# Mutating a nanobody against a Brevundimonas DUF5076 domain-containing protein

Target, the DUF5076 domain-containing protein from Brevundimonas (possibly one domain of it): MDAAALEQRSLPVPEGLDAPEEQVIELARVWWNGTGPIMNLRPALAEPGNMGVVLAEMAWLYSHAYAEHHGLDRAVAFKAICDSWDKSHAQVAQAAEAETAK

Starting nanobody, numbered sequentially rather than by an antibody scheme: QVQLQESGGGLVQAGGSLRLSCAASGNIDIVLIMGWYRQAPGKEREFVASIGLLGLTNYADSVKGRFTISRDNAKNTVYLQMNSLKPEDTAVYYCAVHVYYFDDRPRVERYWGQGTQVTVSS

Predicted complex (target, then binder):
Amino acid sequence: MDAAALEQRSLPVPEGLDAPEEQVIELARVWWNGTGPIMNLRPALAEPGNMGVVLAEMAWLYSHAYAEHHGLDRAVAFKAICDSWDKSHAQVAQAAEAETAK
Amino acid sequence: QVQLQESGGGLVQAGGSLRLSCAASGNIDIVLIMGWYRQAPGKEREFVASIGLLGLTNYADSVKGRFTISRDNAKNTVYLQMNSLKPEDTAVYYCAVHVYYFDDRPRVERYWGQGTQVTVSS
């Protein structure tokens, strides 16, 4: 599939981003290829903690999107996202400790 | 379909303080970003401060340390506390918001307030 066909499957650019008084930069582009996520990331925010807030907002907004488009209870969806987040980070931390403990 | 009601502007002497408020109402799913912009006579509108849904703030260099932005998500209201005001802060201050809508085609719309005058006398 060529780049033009992939761009037609992309989400639209939000309106108002081209206002001249604002600095605008794309932070991430995330795709699902049928088996896993594929992404390009740009760490443009100087403080990593600020990126953490962006990710938390994304998780919260996804809970609303699941409620709206899948008919799920928003709080249940949010808990599922957060539980998977916590579990995944615990697995990463455990793997890192195992590597350094050898 | 979204209305922004600004308040809190006025005349103040240099060194003084003002607090601006802006309440968003109408057809709103989620307000992502709330912010303040200003325009002095003969100048282009400039960014002042913004605050995201979970409190990520951004400030123009000219106001850092003097202005504080905050929001109350339950009231869809943004505040700008302006301290140590200078004559160069004189401008019309505009509230602006980005609203996210959970349609089949997710979209973000930007809305502007009518502006409130801030005048700082020396």
């Amino acid at each position: 599939m060529d780049a033009a066909a992939l761009e037609q499957r992309s989400l639209p650019v939000p309106e108002g981003l081209d206002a001249p008084e604002e600095q605008v930069i794309e932070l991430a582009r995330v795709w699902w290829n049928g088996t896993g996520p594929i992404m390009n990331l740009r760490p443009a925010l100087a403080e990593p903690g600020n990126m953490g807030v962006v990710l938390a907002e994304m998780a919260w907004l996804y809970s609303h999107a699941y409620a709206e488009h899948h008919g799920l209870d928003r709080a249940v969806a949010f808990k599922a996202i957060c539980d998977s987040w916590d579990k995944s980070h615990a697995q990463v931390a455990q793997a890192a400790e195992a590597e350094t403990a050898k | 379909q979204v209305q922004l009601q600004e308040s809190g502007g006025g005349l103040v002497q240099a060194g003084g303080s003002l607090r601006l408020s802006c309440a968003a109402s109408g057809n709103i799913d989620i307000v992502l970003i709330m912010g303040w912009y200003r325009q002095a006579p003969g100048k282009e509108r400039e960014f002042v401060a913004s605050i995201g849904l979970l409190g990520l703030t951004n400030y123009a260099d000219s106001v850092k340390g003097r202005f504080t932005i905050s929001r109350d998500n339950a009231k869809n209201t943004v505040y700008l506390q302006m301290n140590s005001l200078k004559p160069e802060d004189t401008a019309v201050y505009y509230c602006a918001v980005h609203v996210y809508y959970f349609d089949d085609r997710p979209r973000v719309e930007r809305y502007w307030g009518q502006g409130t005058q801030v005048t700082v006398s020396s």

All structures and outcomes described here were computed, not measured in an experiment.

## Aspartate in place of Leu53

Aspartate in place of the binder's Leu53 sharply decreased predicted affinity. This CDR2 leucine had rested against target Glu57 and Trp60, and the mutant could not be placed reliably. A charged group probably made a poor substitute for that nonpolar contact.

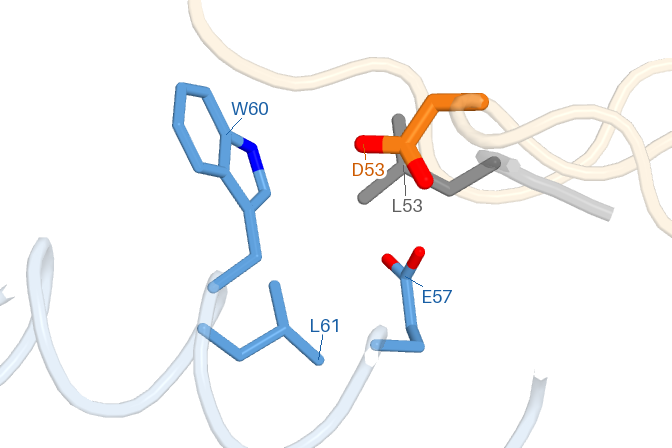
Aspartate in place of Leu53, with the old side chain gray, the new one orange, and target Glu57, Trp60 and Leu61 blue. These views use one predicted model apiece and draw its polar contacts as dashes; the text follows the consensus of the predictions, so the two can differ.

## Histidine in place of Phe102

With histidine in place of Phe102 in CDR3, the binder ranked worse. Phenylalanine had lain against target His64, Ala65 and Glu68, whereas the mutant's position was uncertain. The smaller, more polar ring may have covered this helical surface less well.

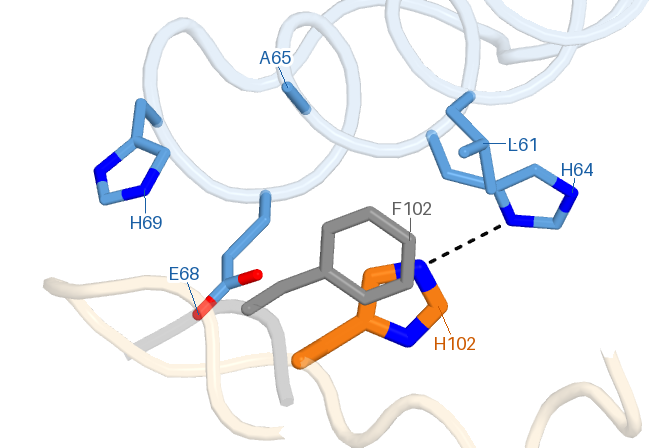
Histidine in place of Phe102, with target Leu61, His64, Ala65, Glu68 and His69.

## Glutamate in place of Leu53, tryptophan in place of Phe102

Combining glutamate in place of Leu53 with tryptophan in place of Phe102 made predicted binding far weaker. Both original binder residues had met helical parts of the target, and no dependable complex emerged without them. Charge at 53 was again a plausible cause, but the tryptophan's effect could not be separated.

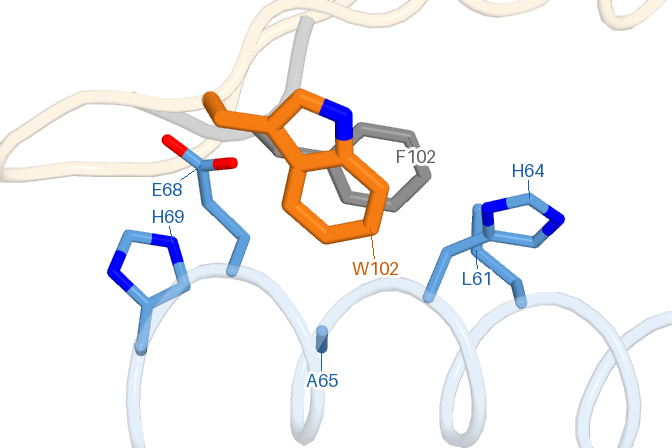
Tryptophan in place of Phe102, with target His64, Ala65 and Glu68.

## Tryptophan in place of Leu32 and Arg110, tyrosine in place of Gly52, threonine in place of Phe102

A binder with tryptophan at 32 and 110, tyrosine at 52 and threonine at 102 was strongly disfavored by the calculation. The mutations spanned all three CDRs, replacing side chains that had touched target Leu61 and His64 and formed a salt bridge with target Glu22. With no trustworthy structure, no single mutation could be blamed.

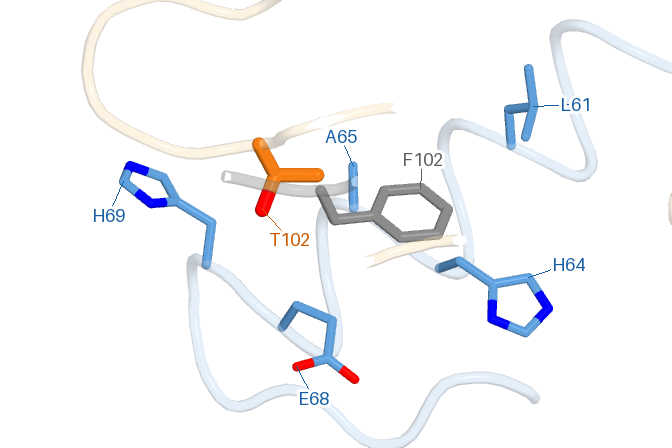
Threonine in place of Phe102, with target His64, Ala65 and Glu68.

## Serine in place of Gly52, asparagine in place of His98

Serine in place of Gly52 and asparagine in place of His98 gave a predicted gain and became the baseline. The old binder residues had only grazed the target. Now the serine in CDR2 hydrogen-bonded to target Glu57, and the asparagine in CDR3 to the backbone of target Glu15.

Together these small polar groups apparently outweighed losses elsewhere: binder Tyr37 let go of target Glu21 and Glu22, and binder Leu53 lost its backbone hydrogen bond to target Glu57.

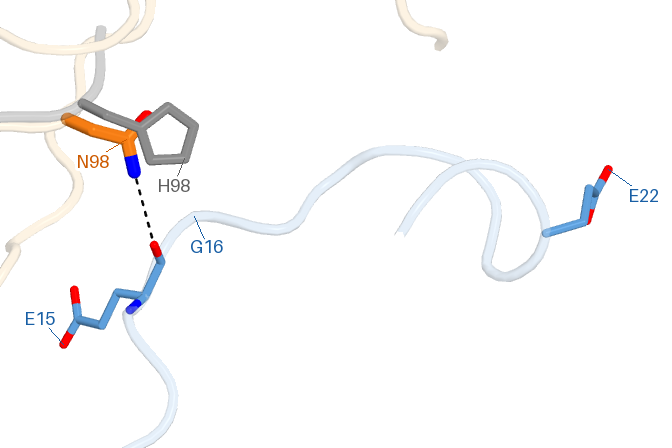
Asparagine in place of His98, with target Glu15, Gly16 and Glu22.

## Phenylalanine in place of Leu54

Predicted affinity increased with phenylalanine in place of Leu54 in CDR2, and the mutation was carried forward. It kept leucine's contacts with target Ala56 and Glu57 and also reached Trp60, probably burying more nonpolar surface. Binder Asn58 gained a hydrogen bond to target Gln23 as well.

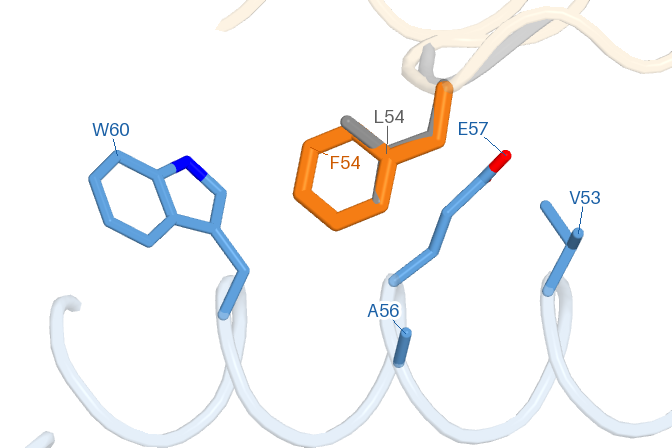
Phenylalanine in place of Leu54, with target Ala56, Glu57 and Trp60.

## Lysine in place of Phe54

Lysine in place of the binder's Phe54 brought a predicted loss. The backbone hydrogen bond to target Glu57 survived, as did contact with Trp60, but contact with Ala56 disappeared. A flexible, charged chain seemingly fitted this patch less well, despite the nearby acid.

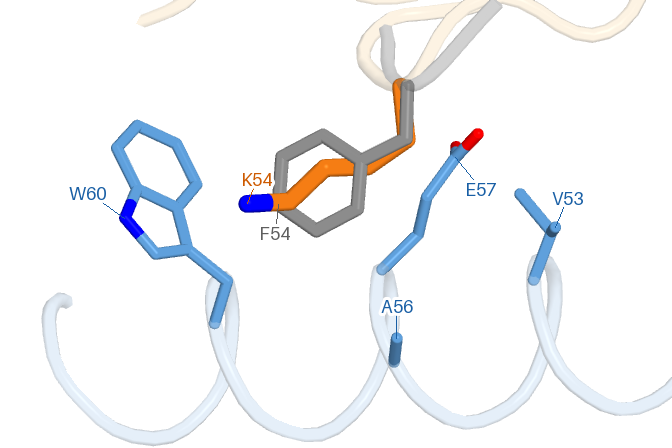
Lysine in place of Phe54, with target Ala56, Glu57 and Trp60.

## Glycine in place of Arg110

Glycine in place of Arg110 in CDR3 weakened predicted binding. In this baseline, arginine lay against target Gly16 and formed a salt bridge with Asp18, while glycine merely brushed Gly16. Binder Phe47, Asn58 and Asn98 also lost contacts, suggesting that arginine helped hold the target's acidic loop in position.

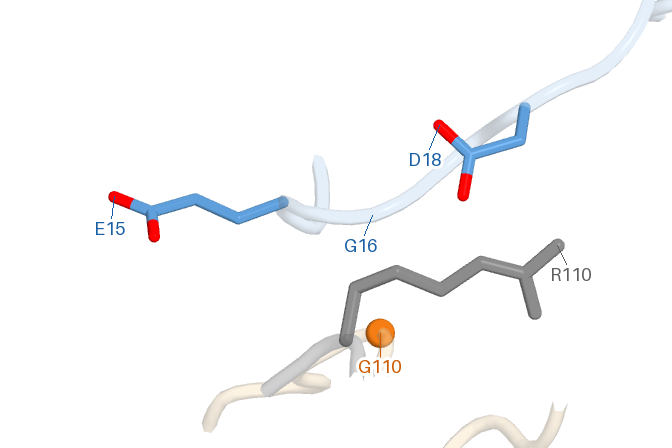
Glycine in place of Arg110, with target Glu15, Gly16 and Asp18.

## Asparagine in place of Asp104

Asparagine in place of Asp104 in CDR3 left the ranking essentially unchanged and was not kept. Both residues made only glancing contact with target His69, so the charge probably mattered little.

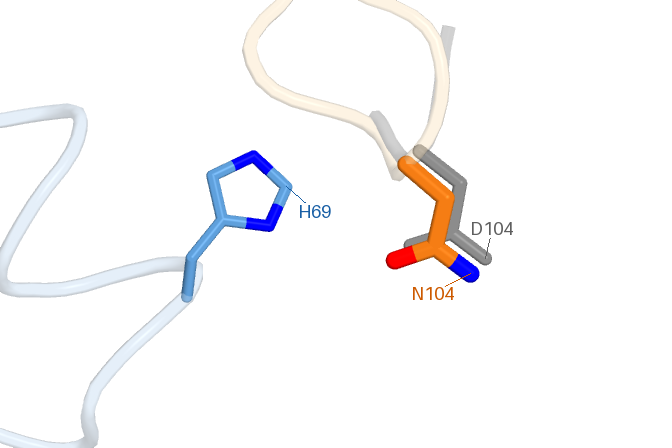
Asparagine in place of Asp104, with target His69.

## Tyrosine in place of Leu56 and Asn58

The mutant with tyrosine in place of both Leu56 and Asn58 in CDR2 ranked far worse. Leucine had touched target Asn50 and Val53, and asparagine had hydrogen-bonded to Gln23. Two large rings may have crowded this region, but the modelled complex was too uncertain to tell.

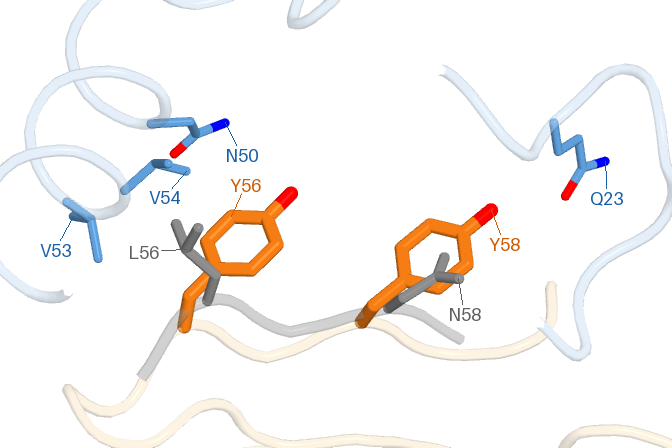
Tyrosine in place of Leu56 and Asn58, with target Gln23, Asn50, Val53 and Val54.

## Phenylalanine in place of Ser52, tryptophan in place of Asn98

A large predicted loss followed from phenylalanine in place of Ser52 and tryptophan in place of Asn98. The small binder residues had hydrogen-bonded to target Glu57 and Glu15, and the mutant found no convincing arrangement. One or both sites probably lacked room for a bulky replacement.

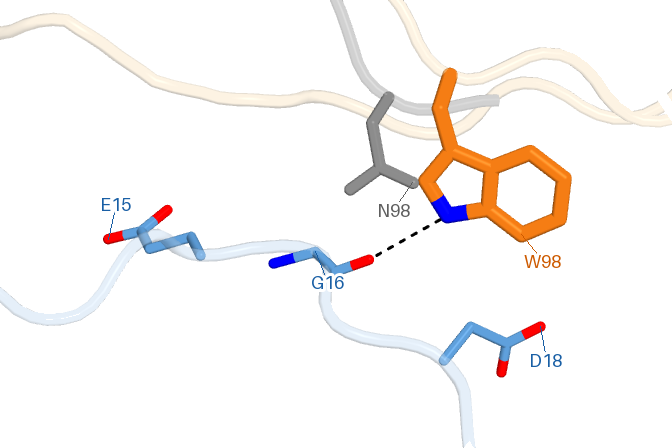
Tryptophan in place of Asn98, with target Glu15, Gly16 and Asp18.

## Phenylalanine in place of Leu32

Phenylalanine in place of Leu32 in CDR1 greatly decreased predicted affinity. Leucine had nestled against target Leu61, but the ring made no lasting contact. Since both are hydrophobic, shape was the likelier problem.

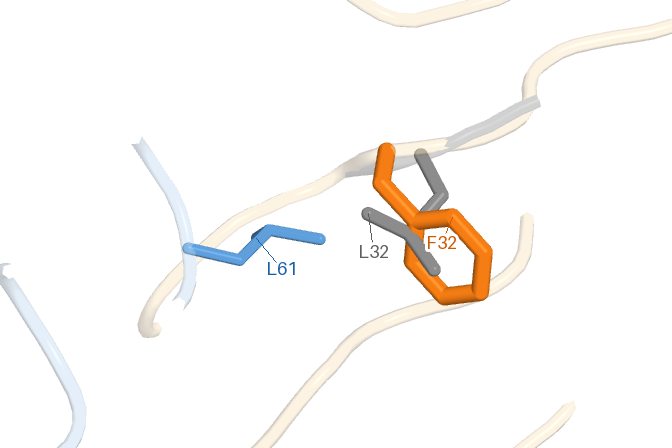
Phenylalanine in place of Leu32, with target Leu61.

## Histidine in place of Ser52

The calculation strongly disfavored histidine in place of the binder's Ser52. Serine's hydrogen bond to target Glu57 vanished, as did the one from binder Phe54's backbone, and contacts with target Pro20 and Gln23 were lost too. This single mutation supported the idea that a large residue at 52 displaces its neighbors.

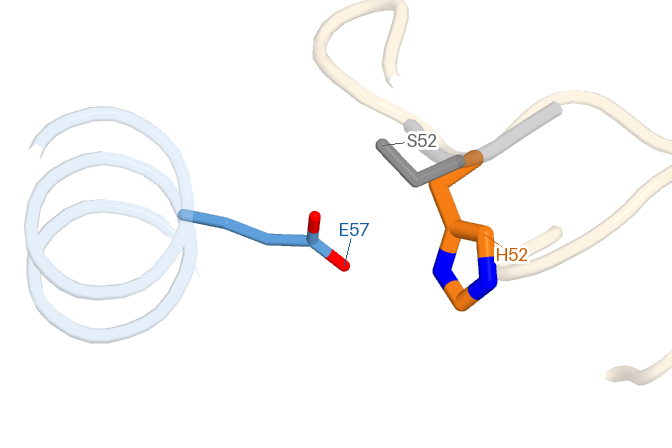
Histidine in place of Ser52, with target Glu57.

## Leucine in place of Asn58

Leucine in place of Asn58 in CDR2 ranked better and joined the baseline. It traded a hydrogen bond to target Gln23 for packing against the same residue. Polar groups must shed water to pair, so the hydrogen bond may have been worth less than the nonpolar contact.

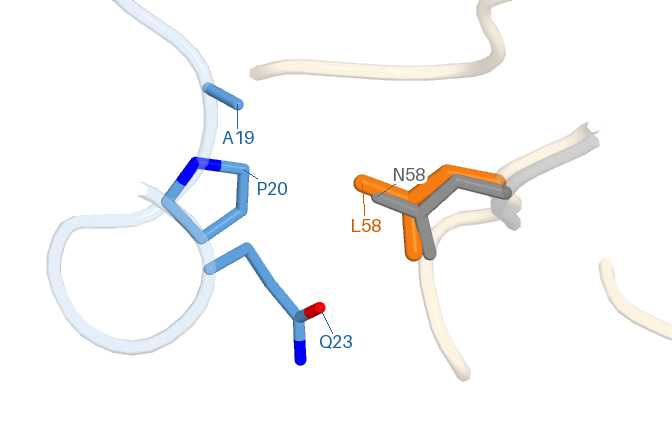
Leucine in place of Asn58, with target Ala19, Pro20 and Gln23.

## Phenylalanine in place of Leu32, arginine in place of Glu109

Predicted binding was weaker with phenylalanine in place of Leu32 and arginine in place of Glu109. The ring again failed to hold target Leu61, and binder Tyr37 lost a hydrogen bond to target Asp18's backbone. The CDR3 arginine, like the glutamate before it, scarcely reached target Glu15. The loss was milder than with phenylalanine alone, but the baseline had changed, so arginine could not be credited.

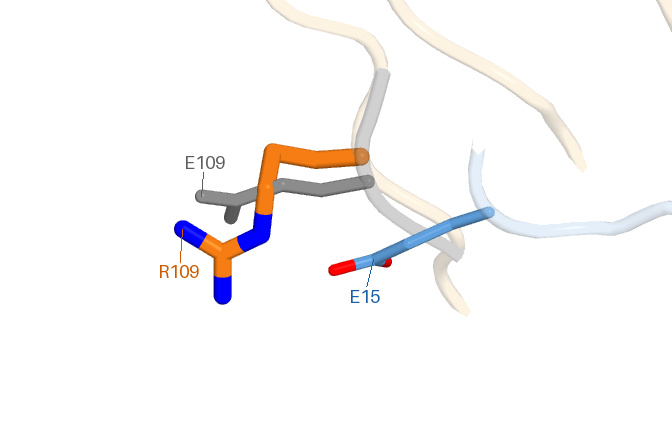
Arginine in place of Glu109, with target Glu15.

## Glutamate in place of Ile30, leucine in place of Phe54, methionine in place of Tyr100, lysine in place of Glu109

The binder with glutamate at 30, leucine restored at 54, methionine at 100 and lysine at 109 was favored by the calculation and became the baseline.

In CDR1, Glu30 kept isoleucine's contacts with target Leu61 and His64, adding hydrogen bonds to Trp60 and His64 and a salt bridge with Arg74. In CDR3, Met100 reached target Leu61 where tyrosine had made no steady contact, and Lys109 formed a salt bridge with target Glu15. Binder Leu54 gave up the ring's contact with target Trp60. Better charge pairing and fuller nonpolar coverage plausibly explained the gain, though no mutation's share was isolated.

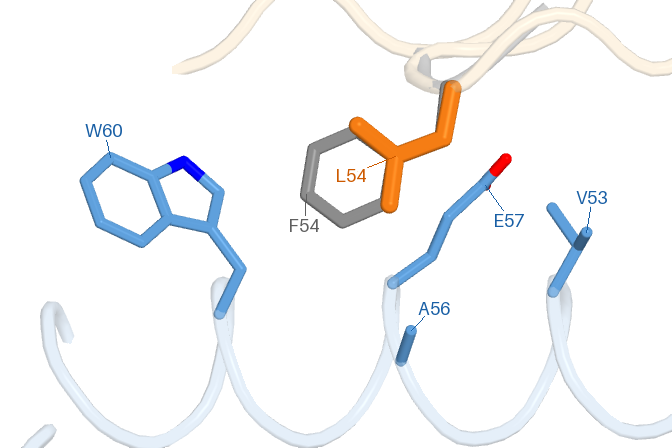
Leucine in place of Phe54, with target Ala56, Glu57 and Trp60.

## Lysine in place of Leu53

Lysine in place of the binder's Leu53 made predicted binding much weaker. Its backbone still bonded to target Glu57, but its side chain leaned on Trp60 instead, and binder Lys109 lost its salt bridge. Both charge signs had now fared badly here, suggesting a need for a nonpolar residue.

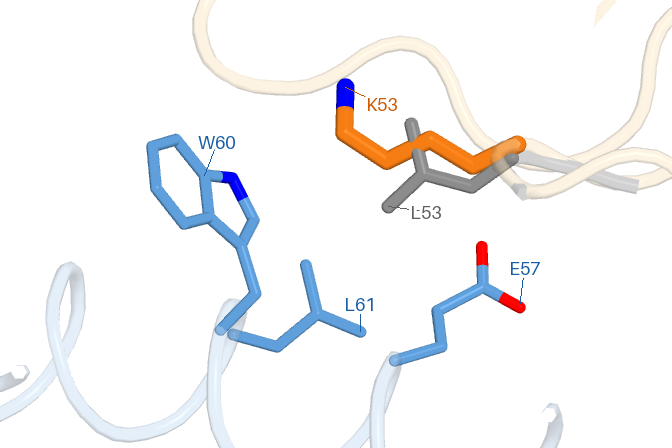
Lysine in place of Leu53, with target Glu57, Trp60 and Leu61.

## Proline in place of Leu56

Predicted affinity decreased steeply with proline in place of the binder's Leu56. Proline kept contact with target Val53 but not Asn50, and binder Ser52 and Leu54 lost their hydrogen bonds to target Glu57. Its constrained backbone probably distorted CDR2.

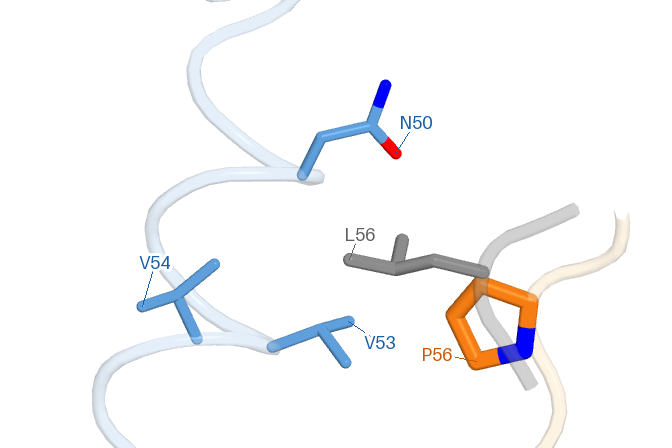
Proline in place of Leu56, with target Asn50, Val53 and Val54.

## The final design and what this target wants

The best design overall: QVQLQESGGGLVQAGGSLRLSCAASGNIDEVLIMGWYRQAPGKEREFVASISLLGLTLYADSVKGRFTISRDNAKNTVYLQMNSLKPEDTAVYYCAVNVMYFDDRPRVKRYWGQGTQVTVSS

It carried Glu30, Ser52, Leu58, Asn98, Met100 and Lys109, ranked far better than the starting nanobody, and had a confidently predicted interface.

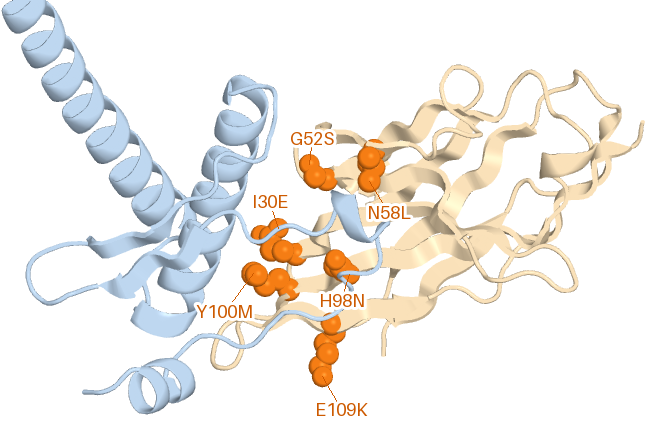
The final complex, with the target pale blue, the binder pale orange and side chains that differ from the start as orange spheres.

Against the target's helical surface from Asn50 to His69, the predictions favored a binder with nonpolar side chains: leucine at 32, 53 and 56, phenylalanine at 102 and, as part of a combination, methionine at 100. Leucine at 58 suited target Gln23. At 54, phenylalanine beat leucine when compared directly, although the final design carried leucine.

The favored binders also matched polar groups to specific partners. Their Ser52 and CDR2 backbone held target Glu57, and their Glu30 paired with target Arg74. Their Asn98, Lys109 and Arg110 engaged the target's acidic loop around Glu15 and Asp18.

The predictions argued against charge at binder position 53, lysine at 54, rings at 32 or 52, proline at 56, histidine at 102 and removing the side chain of Arg110.